Engineer: The target is a DNA-binding protein from a Methylocystaceae bacterium: MYESKNKYASQKEKLFTLSERLEHGMLKPQEVWSLAGKAKTTFYEDVKAGKVVLRKIGLRSSGVYGPDAKRYIESCLSFVGD

The starting nanobody, numbered sequentially along its chain, is: QVQLQESGGGLVQAGGSLRLSCAASGNTSGIYYMGWYRQAPGKERELVAGILIGGSTRYADSVKGRFTISRDNAKNTVYLQMNSLKPEDTAVYYCAVNALLPGGGYVAKRYWGQGTQVTVSS

Predicted structure:
């Protein structure tokens, strides 16, 4: 196994930074509620209320599109609380 | 553990300017958000400005156009440039950061500075 095959192992998805994923990638739901400082239950209430949108990214998985996650996190972090 | 040190506060006349700084030290590798909050006597602490790891910013309506948040990633320092200051901007200004904790889980914690006084006289 040489470096040229490892170019696929360097696929950006494995090495994407949080910043890159927030701009044009996907985040797992748990990532989003944790970054936003929200409990899991509150996050899913916010999904139901339309404040953040889940998208299917696989057969049994959902995620949040990075720019949507960024807006949600920004709105949540404006609060003073824990 | 993250320690925050604010500086740059003081007394200034209305219409003047101040630049606040907040230097983060300790375990800073997980920081993904830095922000400024303020609390006037008898009032609740409120957001002034925040900046996310990608550079996206958010401001309170009362400071838009007058205040600018920025950061220097090499120094782990966030700044608040405050222009056209008004007496109603008088408050203790607090720096806050949110950081992901090491250990694999998606666990984040917010850290607060001790605050710096800004007093705007008419």

Analyst: Every structure and binding effect here is computed, not measured.

Engineer: What do the binder mutations Y33→F in CDR1 and R110→G in CDR3 do?

Analyst: The pair is predicted to bind far worse. Y33 rests against target L77, and R110 hydrogen-bonds to the backbone of target L77 and F79. Glycine has no side chain to supply those bonds, but the variant cannot be placed reliably, so the cause is uncertain. The start remains the working design.

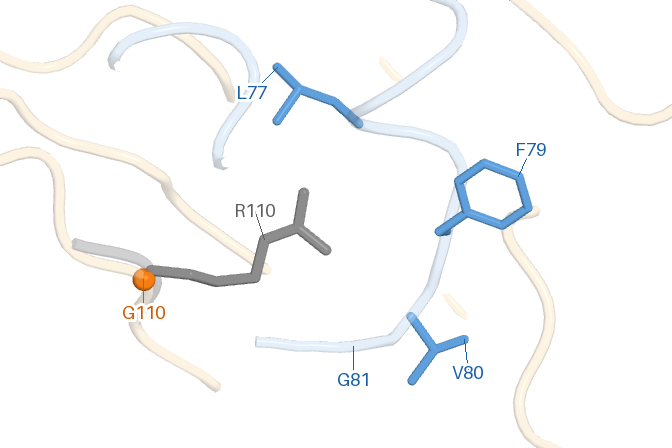
R110→G near target L77 and F79, overlaid on the earlier pose, with the old side chain gray, the new orange and target residues blue. Only one of the repeated predictions is pictured each time, with dashes for its possible hydrogen bonds; the discussion ignores those that don't recur across predictions.

Engineer: How about Y32→F in CDR1 with Y106→W in CDR3?

Analyst: That is also predicted to bind far worse and is dropped. Y32 lies against target L35 and hydrogen-bonds to its backbone, while Y106 meets target Q30 and E31 and makes a backbone bond to S34. Losing a hydroxyl or adding a larger ring could matter, but no dependable pose shows which.

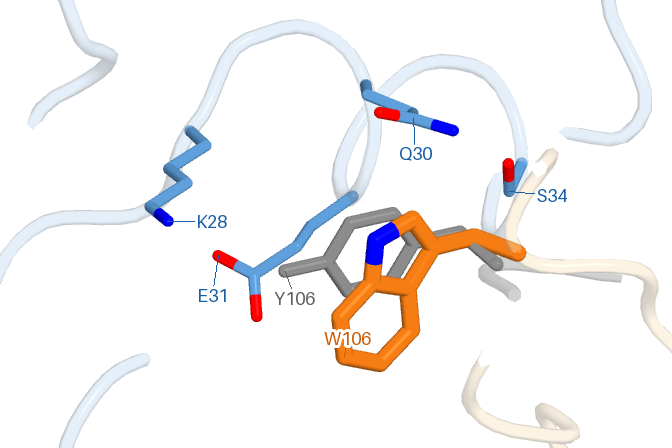
Y106→W beside target Q30, E31 and S34.

Engineer: And G54→V in CDR2 with Y106→L?

Analyst: This variant is predicted to bind better and becomes the working design. Glycine only grazes target S19 and E23, whereas valine fits against S19, L22 and K70, plausibly burying more nonpolar surface. L106 keeps the backbone bond to target S34 and the contact with E31, trading Q30 for K14. Binder I53 also shifts from target L18 to L15, and L52 and S56 leave target K70, so neither mutation can take sole credit.

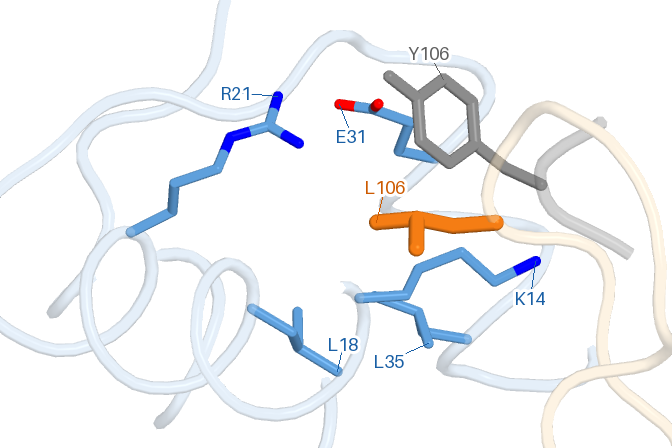
Y106→L near target K14, E31 and L35, with the old binder overlaid on the new pose.

Engineer: What happens with I53→M in CDR2 and R110→K?

Analyst: They are predicted to bind far worse, and neither stays. I53 contacts target L15, and R110 bonds to the target backbone at L77 and F79. Lysine keeps the charge but lacks arginine's broad array of hydrogen-bond donors. With the new pose uncertain, that explanation is tentative.

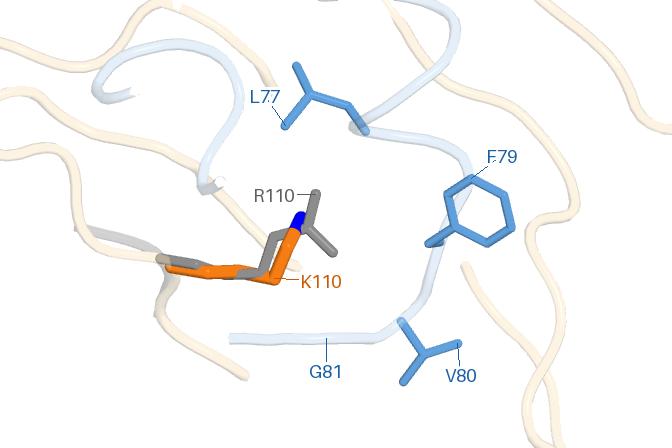
R110→K near target L77, F79 and V80, overlaid on the earlier pose.

Engineer: What about R58→S, just past CDR2's tip, with L106→F?

Analyst: Together they are predicted to bind better, giving a new working design. Position 58 gives up a hydrogen bond to target S78 and now just brushes E74. F106 lies against target E31 and L35, with backbone bonds to Q30 and S34. Its ring may suit that partly nonpolar patch, though the serine could contribute too. Binder V54 loses target K70, and A108 loses its backbone bond to target S34.

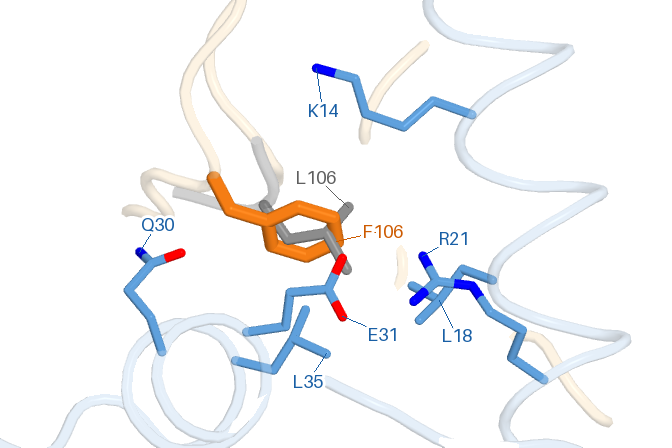
L106→F among target K14, Q30, E31 and L35.

Engineer: Suppose Y32→F comes with S58→T?

Analyst: Predicted binding is about the same, so the working design stands. F32 still leans on target L35 but loses the hydrogen bond, and T58 skims target E74 and S78. Binder R110 gains a bond to the backbone of target F79. The hydroxyl at 32 seems dispensable here, unless other changes compensate.

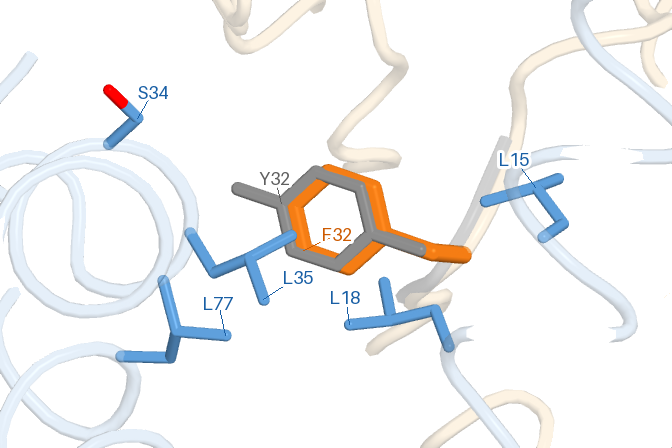
Y32→F near target L18, L35 and L77.

Engineer: And Y32→R with R110→E?

Analyst: This pair is predicted to bind far worse and is set aside. No trustworthy pose emerges. Arginine puts a charge where a ring meets target L35, and glutamate cannot donate R110's hydrogen bond to the backbone of target L77. Either could be costly.

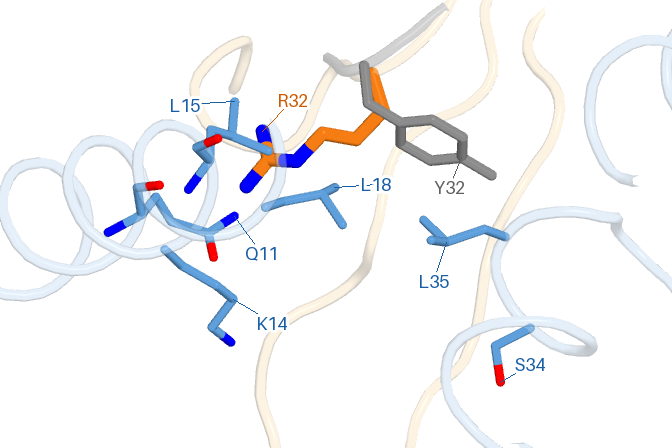
Y32→R near target L15, L18 and L35, overlaid on the earlier pose.

Engineer: How do S29→T and I31→P in CDR1 fare?

Analyst: They are predicted to bind worse, so both revert. S29 contacts target Y8 and Q11, while threonine keeps only Q11. I31's light touch on target L15 disappears with proline, which may also constrain the loop. Binder N98 gains contact with target L77, apparently without making up the difference.

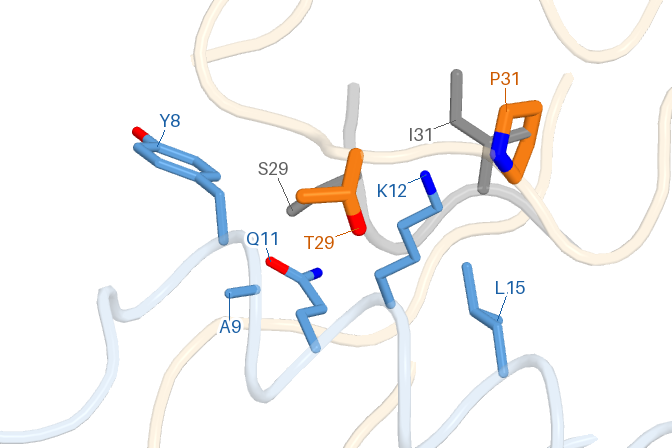
S29→T and I31→P near target Y8, Q11 and L15.

Engineer: What about Y33→L with L101→K in CDR3?

Analyst: The result is predicted to bind far worse and is not kept. Leucine still meets target L77, as tyrosine does, and binder L47 joins it. Position 101 stays peripheral, grazing target Q11 and now K14. Like charges might repel there, but the contacts do not explain so large a drop.

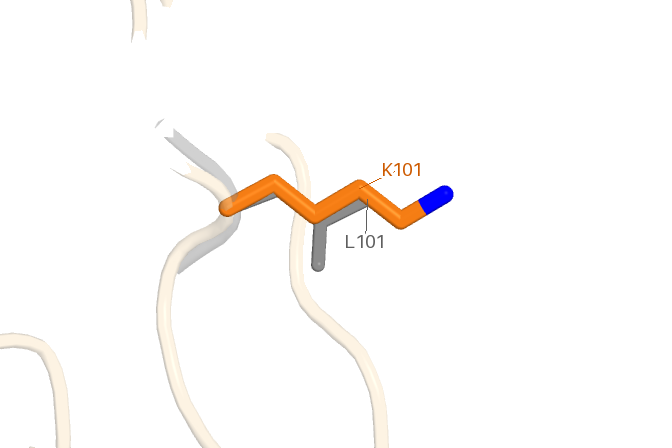
L101→K, with no target residue close enough to be drawn.

Engineer: And I53→M paired with S58→A?

Analyst: That is predicted to bind worse, leaving the working design unchanged. Methionine keeps target L15 and adds S19, while alanine loses serine's faint contact with target E74. Binder V54 slips off target L22 and E23 toward K70, so the longer methionine may be displacing its neighbor.

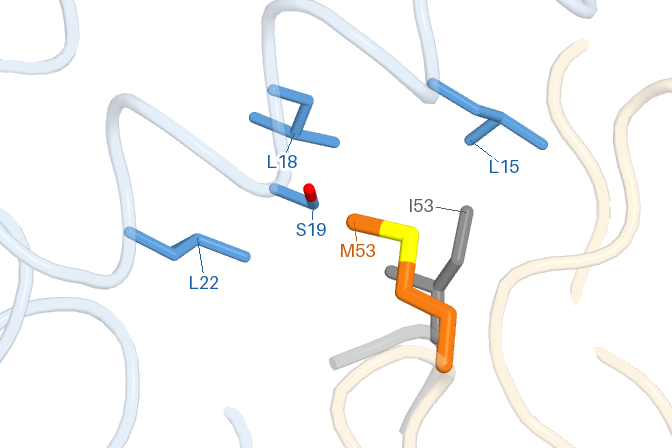
I53→M beside target L15, S19 and L22.

Engineer: What follows from F106→Y with R110→K?

Analyst: The variant is predicted to bind far worse and is discarded. Tyrosine retains target E31 and the bond to S34, and touches Q30, but loses L35 and the backbone bond to Q30. Lysine gives up the bond to target L77 and only skims D82, while binder W112 loses target V80. Both sites appear to loosen.

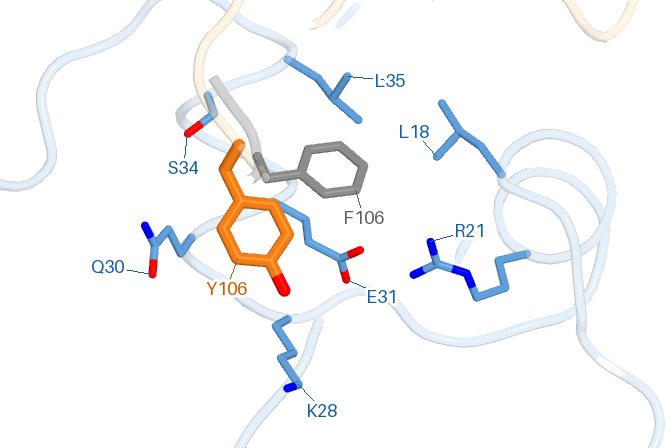
F106→Y near target Q30, E31, S34 and L35.

Engineer: How about L52→F in CDR2 with R110→D?

Analyst: Again the design is predicted to bind far worse, and neither mutation stays. L52 sits against target E74, where a ring might crowd the helix. Aspartate is short and cannot donate arginine's bond to target L77. The variant has no reliable placement to test either idea.

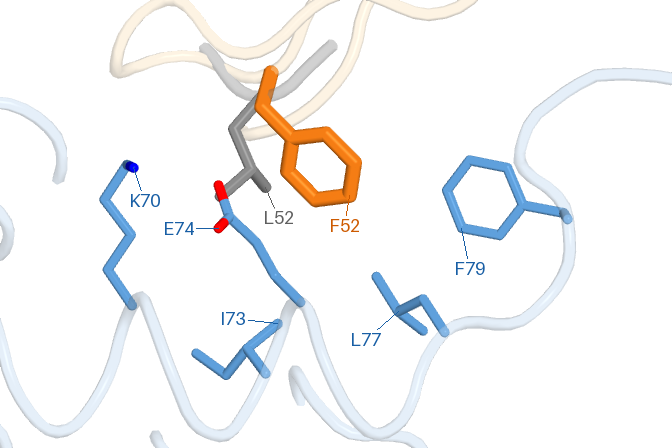
L52→F near target K70, E74 and L77.

Engineer: And P102→S in CDR3 with R110→K?

Analyst: These are predicted to bind far worse and are dropped. Proline grazes target Q11, and serine grazes K7 and Q11, a small difference. Lysine hovers by target L77, V80 and G81 without arginine's hydrogen bond. That loss looks the likelier cause, though removing proline could also relax the loop.

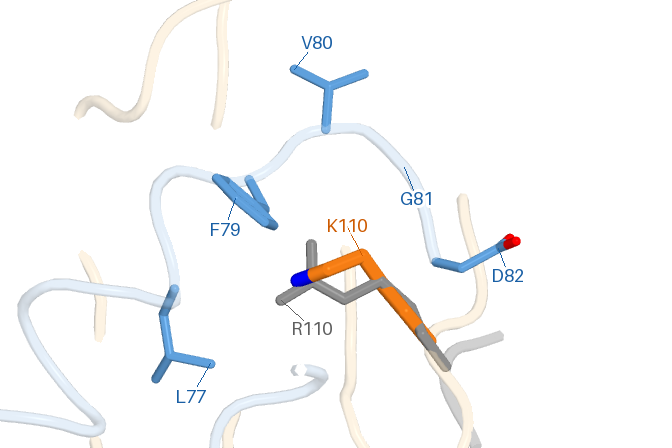
R110→K near target L77, V80 and G81.

Engineer: What do V54→L and G105→F in CDR3 do?

Analyst: This combination is predicted to bind far worse, so it goes no further. Leucine keeps target S19 and L22 but loses E23. Phenylalanine, like glycine, hardly reaches target K14. Such small contact changes leave the drop unexplained, although CDR3 may need glycine's backbone freedom.

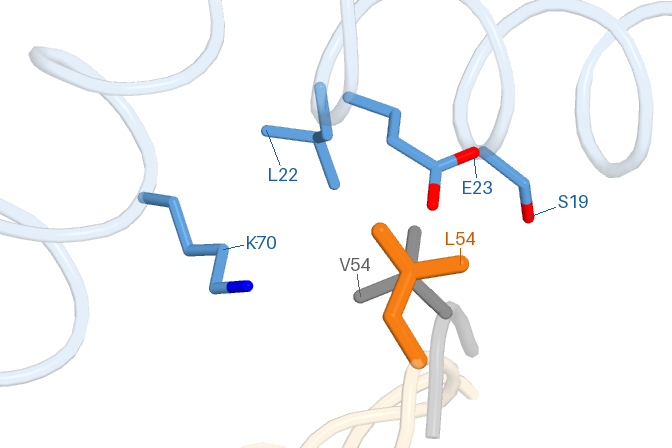
V54→L beside target S19, L22 and E23.

Engineer: What about S58→T with N98→K in CDR3?

Analyst: The pair is predicted to bind better and becomes the working design. Both touch the target lightly: T58 adds L77 to E74, and K98 adds A36 to L35 and L77. Elsewhere, binder L47 meets target L77, A108 regains its backbone bond to target S34, and R110 bonds to the backbone of target F79. The benefit may therefore be indirect, through a better seating of the binder.

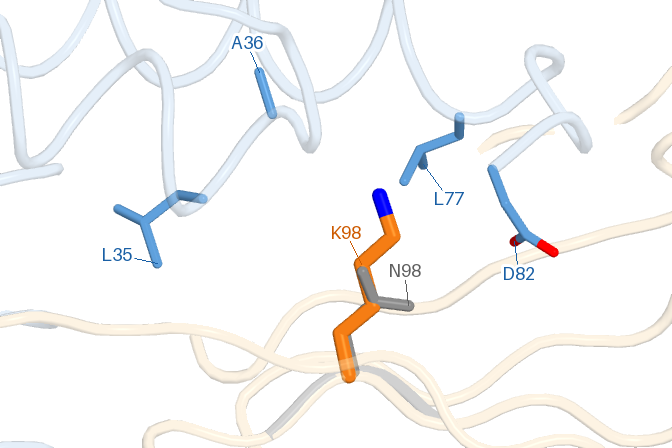
N98→K near target L35, A36, L77 and D82.

Engineer: And Y32→V with R110→K?

Analyst: That is predicted to bind far worse and is rejected. In the working design, R110 bonds to the backbone of target F79, V80 and G81, lies along V80 and forms a salt bridge with D82. Lysine keeps the backbone bonds but loses the rest. V32 still touches target L35 without bonding to it, though binder K98 picks up a bond there. Keeping the charge and backbone bonds is apparently not enough in this pairing.

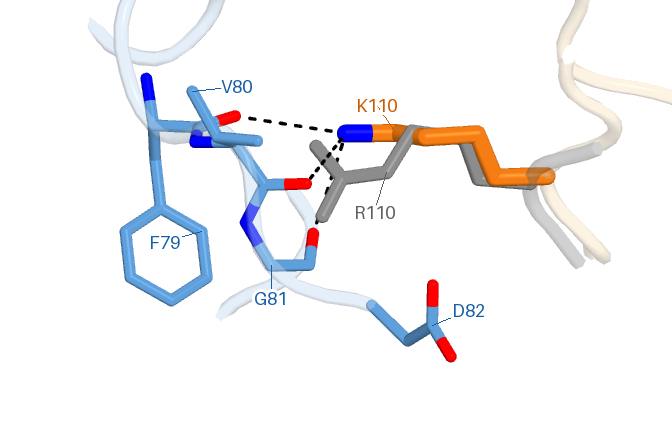
R110→K beside target F79, V80, G81 and D82.

Engineer: How do V107→T in CDR3 and R110→W fare?

Analyst: They are predicted to bind far worse, so the working design holds. Threonine loses valine's slight contact with target S34. Tryptophan rests on target L77 and V80 but forfeits the backbone bonds and salt bridge, and binder F106 and A108 lose bonds to target Q30 and S34, respectively. Nonpolar bulk seems a poor substitute for that polar network.

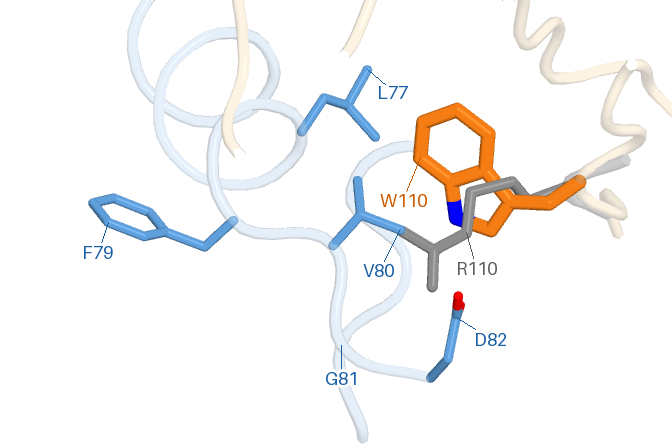
R110→W near target L77, V80 and D82.

Engineer: Which design comes out best overall?

Analyst: The working design carrying G54→V, R58→T, N98→K and Y106→F relative to the start. It is predicted to bind far better than the start, with a confidently modelled interface. Its sequence is: QVQLQESGGGLVQAGGSLRLSCAASGNTSGIYYMGWYRQAPGKERELVAGILIVGSTTYADSVKGRFTISRDNAKNTVYLQMNSLKPEDTAVYYCAVKALLPGGGFVAKRYWGQGTQVTVSS

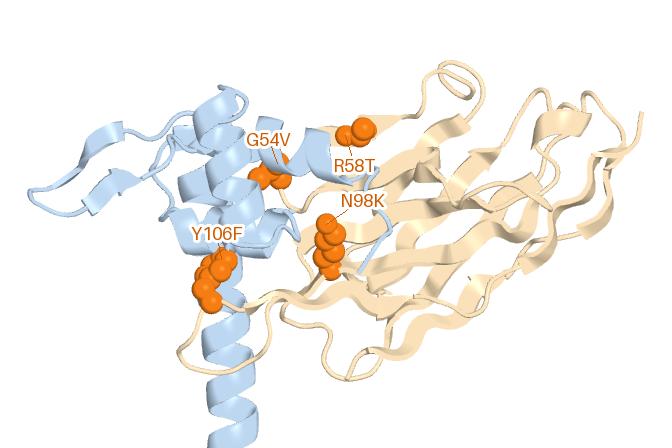
The final complex, with the target pale blue, the binder pale orange and side chains differing from the start as orange spheres.

Engineer: So what does this target want from a binder?

Analyst: The predictions favor arginine at binder 110, bonding to the backbone of the target's tail from F79 to G81 and pairing with D82. Around it, binder Y33, Y37, L47 and W112 provide aromatic and aliphatic cover for target L77, S78 and V80.

At target L35, they favor an aromatic ring at binder 32 and phenylalanine at 106, which also meets target E31. The CDR3 backbone at L100, G103, G105, F106 and A108 bonds along target Q11, K14, Q30 and S34. In CDR2, they favor compact branched side chains, with I53 against target L15 and V54 against S19, L22 and E23, while L52 and S56 engage target E74. Threonine at 58 and lysine at 98 belong to the best combination despite touching the target only lightly.

Above all, the predictions argue against replacing R110, even with lysine, since every variant that does so is predicted to bind far worse. They also discourage replacing Y33, larger side chains at 52, 53, 54 and 105, and proline at 31. All these mutations come in pairs, so each preference is an inference, best supported where it recurs with different partners.